Mutating a minibinder against a bacterial SCP2 domain-containing protein

The target is a bacterial SCP2 domain-containing protein: MTTTTDTESAVAEFRRLSDSDPEIQAHGRYFSCSFLWDMEEKTFLFRMHRGKIEELVVDPGPLEGYDFAVRASADTWREFGRPVPAPMFHGIWAATFRRDMRLEGDLLVLMQNLRCVTRQIELLRTTGPLV

Starting binder: NEELEELIIMMIRYYYLMELYEYYGGKELYIDEEDAEAMMKWLHRRYPSISAERIKELFEKVFKEMLQ

Predicted starting complex, target first:
């Protein structure tokens, strides 16, 4: 991922892959929540409805509400976007305990939807980094 | 407290059954002492109403159940 146009293409591809993902479809009947991916250089607000991305906002305003946030440095998120991430970047929990990722907000909502959210983060390995 | 402990148990199970399962290809559950210590510290900082000792008990309960 090297340019703004490439980033917009990666985001569009991510949205398409997420909305058609067999695992999310199988487990996402109740995947309806809102959350941030804070990548330092850009922030992405997801509003999910029954496993589909109803809204994806790049750099949302400061008053936008959401249930939880997954925050980390841009470099950490770039590691998640590698085809084979380095150790401790293989999942959000490892990165939270051993690297710089921070899980904030309503973590019960995160845990209730964690299989689908984890799958979305794994899709970054296919699309490449969004920042 | 009971609801919070259930959340903590869920987090421990997910980390070791899902995240590590993918990392090790589903062949062996490996409990790295450094990872367990980091998670327990993070949990205690996040949920200070649950003692560090109790968090360790919850860890051991989950591990005992998973290794049966």

All structures and binding effects here are model predictions, so experiments might show something different.

Binder Glu19, in helix 1, touches target His90, Gly91 and Trp93 and hydrogen-bonds to the backbone of Ile92, Trp93 and Ala94. How does Glu19→Met rate for binding?

Prediction: Very harmful, most likely. The mutant cannot be reliably placed on the target, probably because methionine cannot replace those hydrogen bonds. The starting binder remains the reference, the best design so far, on which each mutant is built.

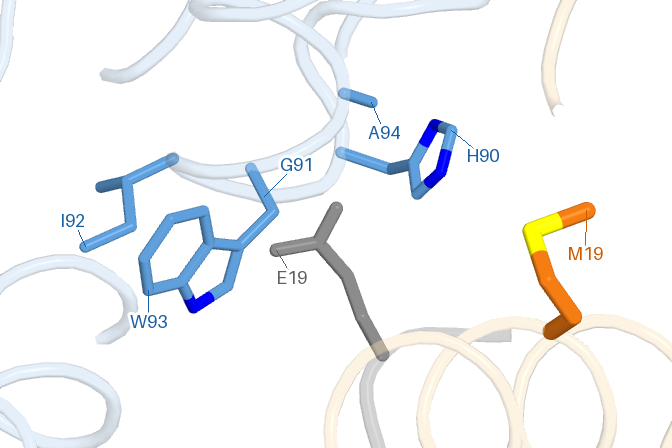
Glu19→Met beside target residues His90 to Ala94, with the old side chain gray, the new orange and the target blue. Only one of the repeated predictions is pictured each time, with dashes for its possible hydrogen bonds; the text goes by what most predictions agree on, which may be fewer bonds.

Is Glu19→Asp, which shortens that same backbone-binding side chain, worth pursuing?

Prediction: Not for binding, which is about unchanged. Asp19 still bonds to the backbone of target Trp93 and Ala94, losing Ile92 but bonding to His90 through its own backbone. Keeping the carboxylate seems sufficient here.

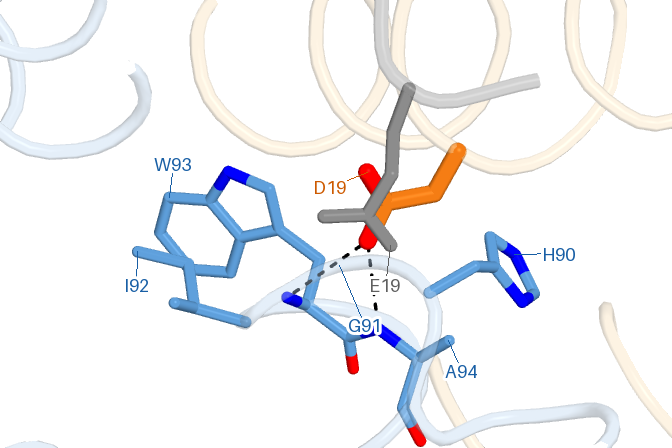
Glu19→Asp beside target residues His90 to Ala94.

Binder Asp35, in helix 2, forms a salt bridge with target Arg98. Could Asp35→Trp give a tighter hold?

Prediction: No, a looser hold. Tryptophan lies against target Met88, His90, Ala94 and Arg98, but that apparently cannot repay losing the salt bridge and binder Tyr14's contacts with target Trp93 and Thr118.

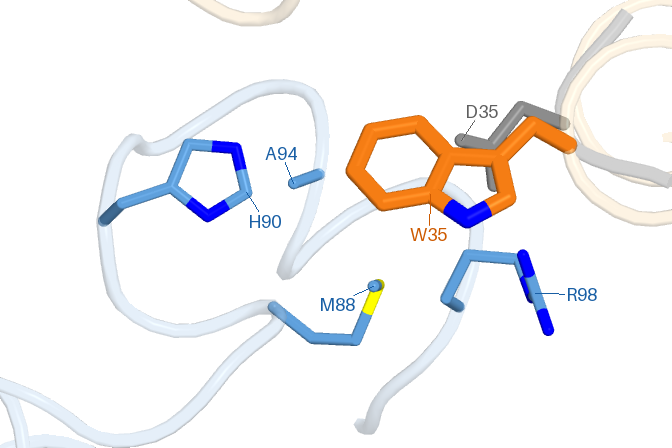
Asp35→Trp with target Met88, His90, Ala94 and Arg98.

Binder Met11, in helix 1, rests against target Trp93, Leu107 and Met111. Would swapping in Met11→Ile be an upgrade for binding?

Prediction: Yes, a large upgrade, and this mutant becomes the reference. Ile11 keeps target Trp93 and Met111, while binder Leu7 picks up target Leu107 and binder Met10 reaches target Leu108. A stiffer, branched side chain may fit this hydrophobic patch more snugly.

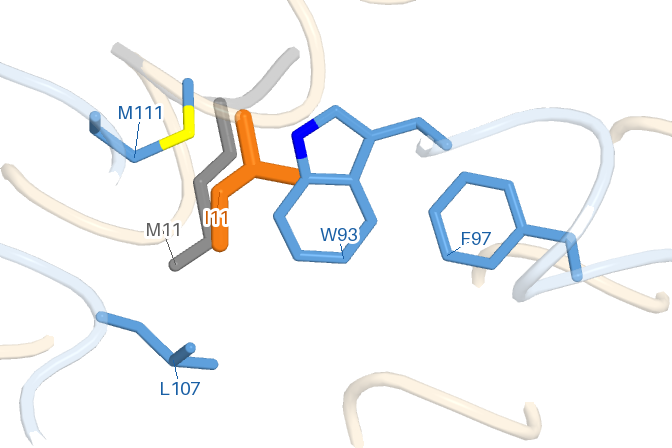
Met11→Ile with target Trp93, Phe97, Leu107 and Met111.

In binder helix 1, Leu4 has no lasting target contact, Tyr14 touches target Trp93, Met111 and Leu114 and hydrogen-bonds to Thr118, and Tyr23 meets target His90. What does Leu4→Ile + Tyr14→His + Tyr23→Leu do to the interaction?

Prediction: It tightens the interaction, and all three mutations join the reference. Ile4 stays off the interface, His14 keeps only target Trp93 and Leu114, and Leu23 spreads across target Pro87, Met88 and His90. Covering more of that loop may help, but no single mutation can be credited.

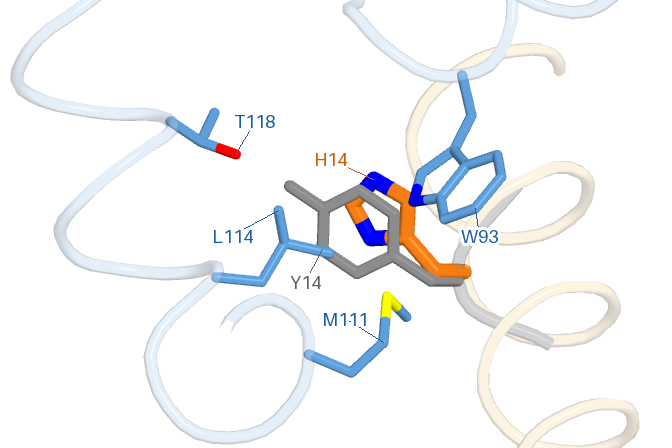
Tyr14→His with target Trp93, Met111, Leu114 and Thr118.

Binder Trp42, in helix 2, lies against target Trp93, Thr96 and Phe97, while binder Tyr24 and Leu43 make no regular contact. Does Tyr24→Leu + Trp42→Phe + Leu43→Phe bind worse than the reference?

Prediction: Yes, worse. Phe42 keeps the same partners and Phe43 grazes target Phe97, while binder Glu19 loses its bond to target Ile92. This mutant alone cannot show which mutation is responsible.

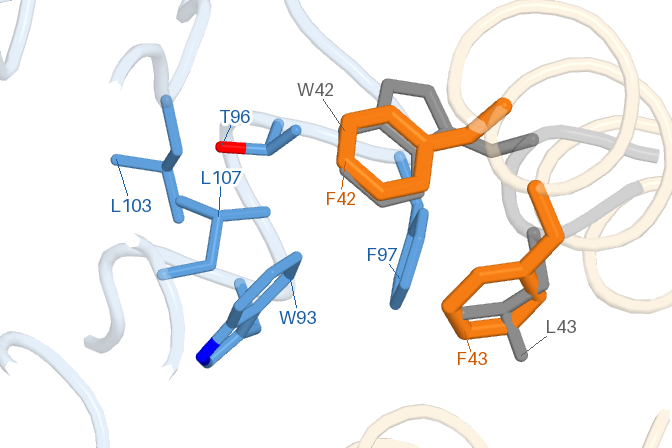
Trp42→Phe + Leu43→Phe with target Trp93, Thr96, Phe97, Leu103 and Leu107.

Binder Met18, in helix 1, has no consistent partner on the target. How does Met18→Glu rate for binding?

Prediction: Neutral, most likely. Glutamate finds no partner either, which may be why its charge is tolerated.

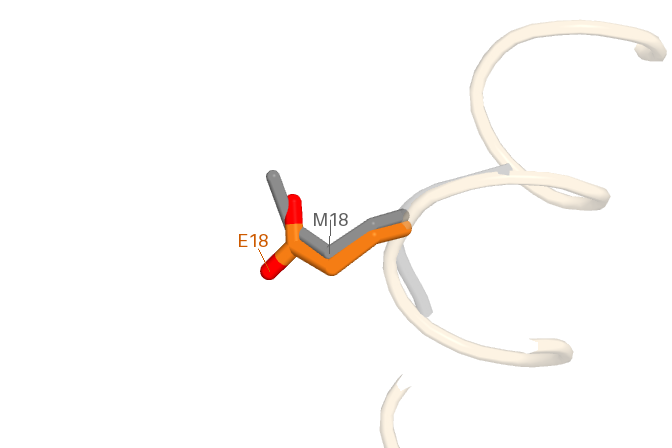
Met18→Glu, with no target residue near enough to draw.

Binder Leu7 touches target Leu107, Leu108 and Met111, binder Tyr15 touches target Trp93, Ala94 and Phe97, and Glu19 grips the target backbone. Is Leu7→Phe + Tyr15→Val + Glu19→Asp worth pursuing?

Prediction: No, it binds far worse. Phe7 keeps the same neighbors, but Val15 only brushes target Trp93 and Asp19 disengages. Since Asp19 alone is tolerated in the starting binder, losing the aromatic ring at 15 may contribute.

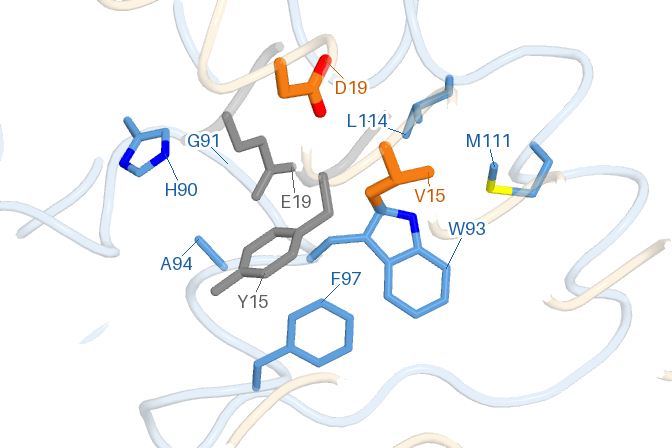
Tyr15→Val + Glu19→Asp with target residues including His90, Trp93, Ala94 and Phe97.

Binder Tyr24, in helix 1, makes no sustained target contact. Could Tyr24→Leu alone give a tighter hold?

Prediction: No, a looser hold. Leu24 is also off the interface, so contacts do not explain the loss. This mutation could account for the earlier setback of the mutant carrying Phe42 and Phe43.

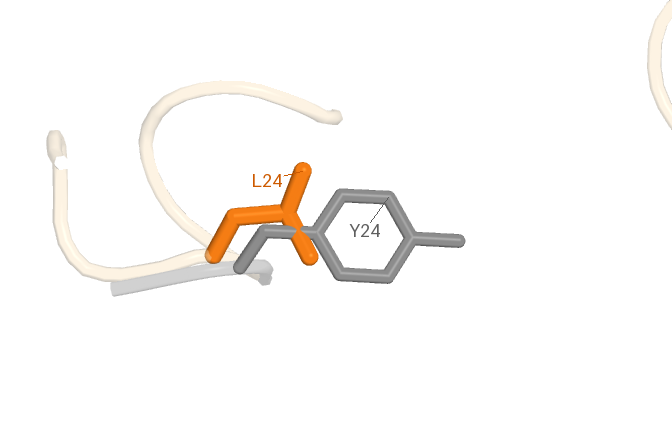
Tyr24→Leu, with no target residue close enough to show.

Binder Met10 touches target Met111, binder Glu19 bonds to the target backbone, and binder Leu20 skims target Met88 and His90. Would Met10→Arg + Glu19→Asp + Leu20→Arg be an upgrade for binding?

Prediction: No, a downgrade. Arg10 still meets target Met111, but Arg20 loses contact. Asp19 bonds to target His90 and Ala94, no longer to Ile92 or Trp93. Either this reduced anchoring or the added positive charges could be responsible.

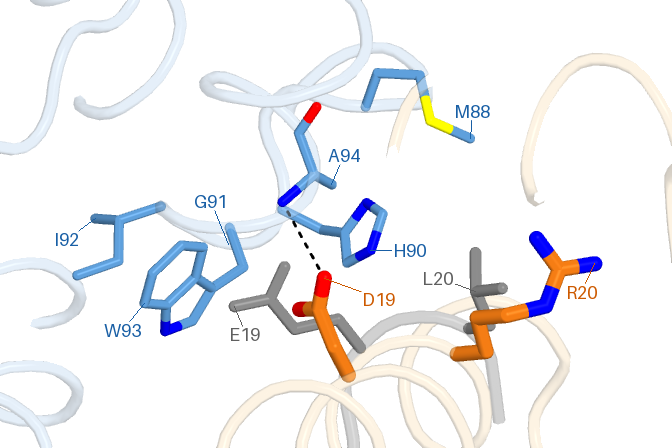
Glu19→Asp + Leu20→Arg with target Met88 and His90 to Ala94.

Binder Ile50 sits in a loop, off the interface. What does Ile50→Val do to the interaction?

Prediction: Nothing notable; the interaction holds. Valine also stays clear of the target, so this small trim probably matters little.

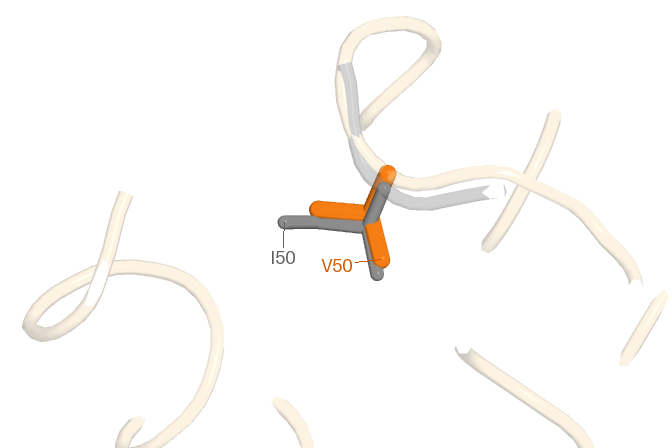
Ile50→Val, with no target residue in drawing range.

Binder Ile9, in helix 1, has no stable target contact. Does Ile9→Lys bind worse than the reference?

Prediction: No, they are comparable. Lysine does not engage the target either, which probably explains the tolerance.

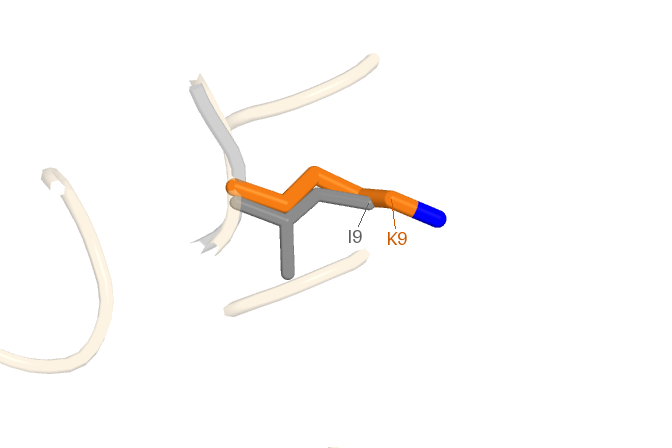
Ile9→Lys, with no target residue near enough to appear.

Binder Met39, in helix 2, leans on target Phe97. How does Met39→Gln rate for binding?

Prediction: Harmful, most likely. Glutamine still reaches Phe97, but its polar amide probably suits the aromatic ring less well than methionine's nonpolar thioether.

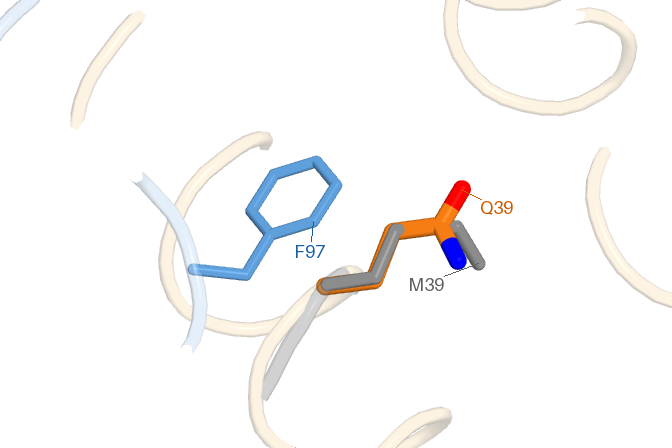
Met39→Gln beside target Phe97.

Binder Glu19 hydrogen-bonds to the backbone of target Ile92, Trp93 and Ala94, where a helix begins. Is Glu19→Gln worth pursuing?

Prediction: No, it binds far worse. No dependable bound arrangement emerges, despite glutamine's similar shape. Exposed backbone NH groups at the start of a helix favor negative charge, which would explain why aspartate can substitute here while glutamine and methionine cannot.

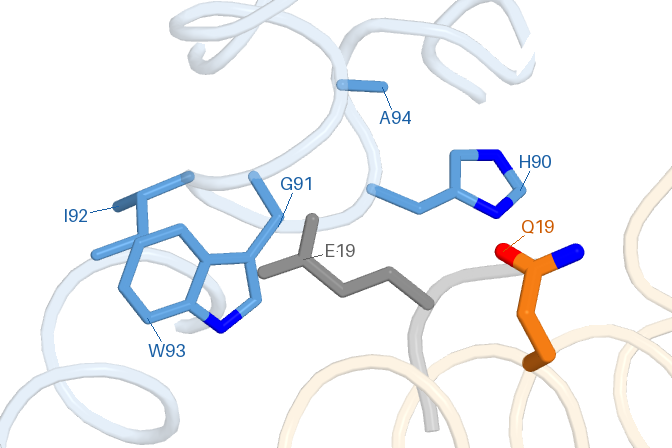
Glu19→Gln beside target residues His90 to Ala94.

Binder Met10 touches target Met111, binder Tyr15 covers target Trp93, Ala94 and Phe97, and binder Asp35 pairs with target Arg98. Could Met10→Leu + Tyr15→Phe + Asp35→Glu give a tighter hold?

Prediction: No, a far looser hold. Leu10 and Phe15 keep the same partners, but Glu35 loses the salt bridge and only grazes target Met88 and Arg98. Binder His14 also leaves target Trp93, and Glu19 loses its bond to target His90. The broken salt bridge is a plausible cause, though not an isolated one.

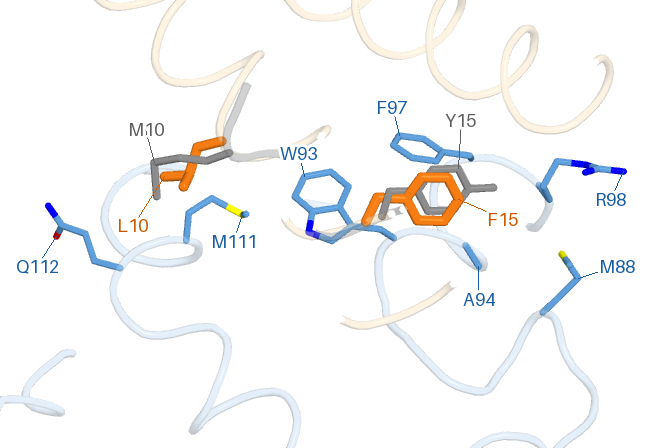
Met10→Leu + Tyr15→Phe with target residues including Trp93, Ala94, Phe97 and Met111.

Binder Ile11 nestles against target Trp93 and Met111. Would the reversal Ile11→Met be an upgrade for binding?

Prediction: No, a large downgrade. Methionine keeps both partners and adds target Leu107, again suggesting that shape matters more than reach here.

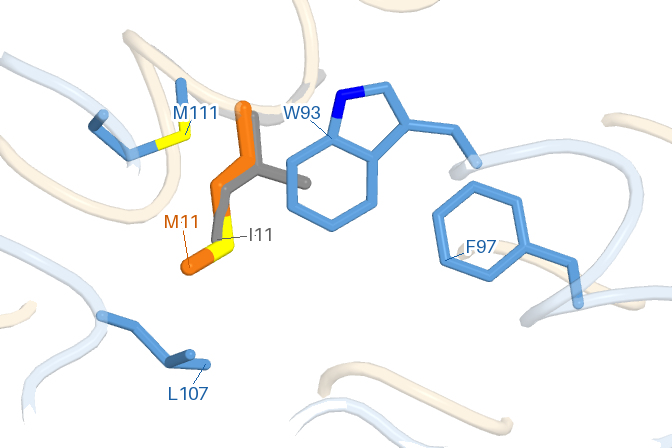
Ile11→Met with target Trp93, Phe97, Leu107 and Met111.

Binder Glu22, in helix 1, lightly brushes target His90 and Arg125. What does Glu22→Arg do to the interaction?

Prediction: It loosens the interaction. Arg22 gains a salt bridge with target Glu122, so the new contact does not explain the loss. Repulsion from target Arg125 is one possibility.

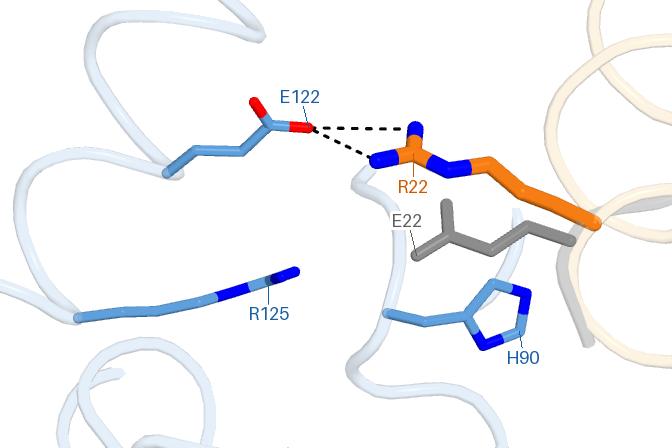
Glu22→Arg with target His90, Glu122 and Arg125.

The best design overall carries Leu4→Ile + Met11→Ile + Tyr14→His + Tyr23→Leu and is predicted to bind far better than the start: NEEIEELIIMIIRHYYLMELYELYGGKELYIDEEDAEAMMKWLHRRYPSISAERIKELFEKVFKEMLQ

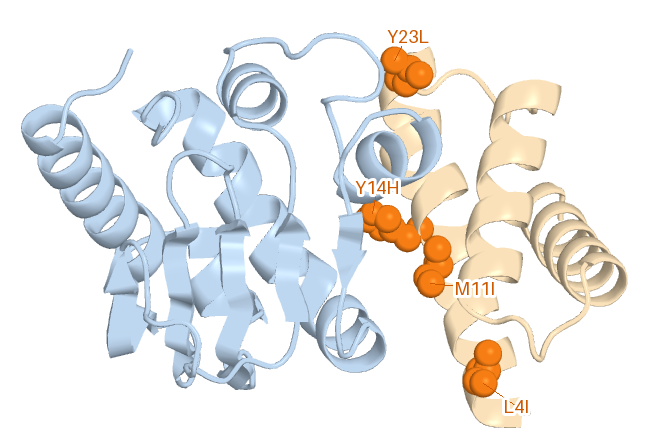
The final complex, with the target pale blue, the binder pale orange and side chains that differ from the start as orange spheres.

Against this target, the predictions favor a carboxylate at binder position 19, most dependably glutamate, facing the backbone of target Ile92 to Ala94, and isoleucine at 11 against target Trp93 and Met111. They also favor binder Asp35 paired with target Arg98 and nonpolar Met39 on target Phe97. With evidence only from combined mutations, they support keeping binder Tyr15 and Trp42 around target Trp93 and Phe97, His14 near target Leu114, and Leu23 on the target loop. They argue against a neutral residue at binder position 19, methionine at 11, arginine at 22, leucine at 24, tryptophan at 35 and glutamine at 39, even where the mutation adds contacts.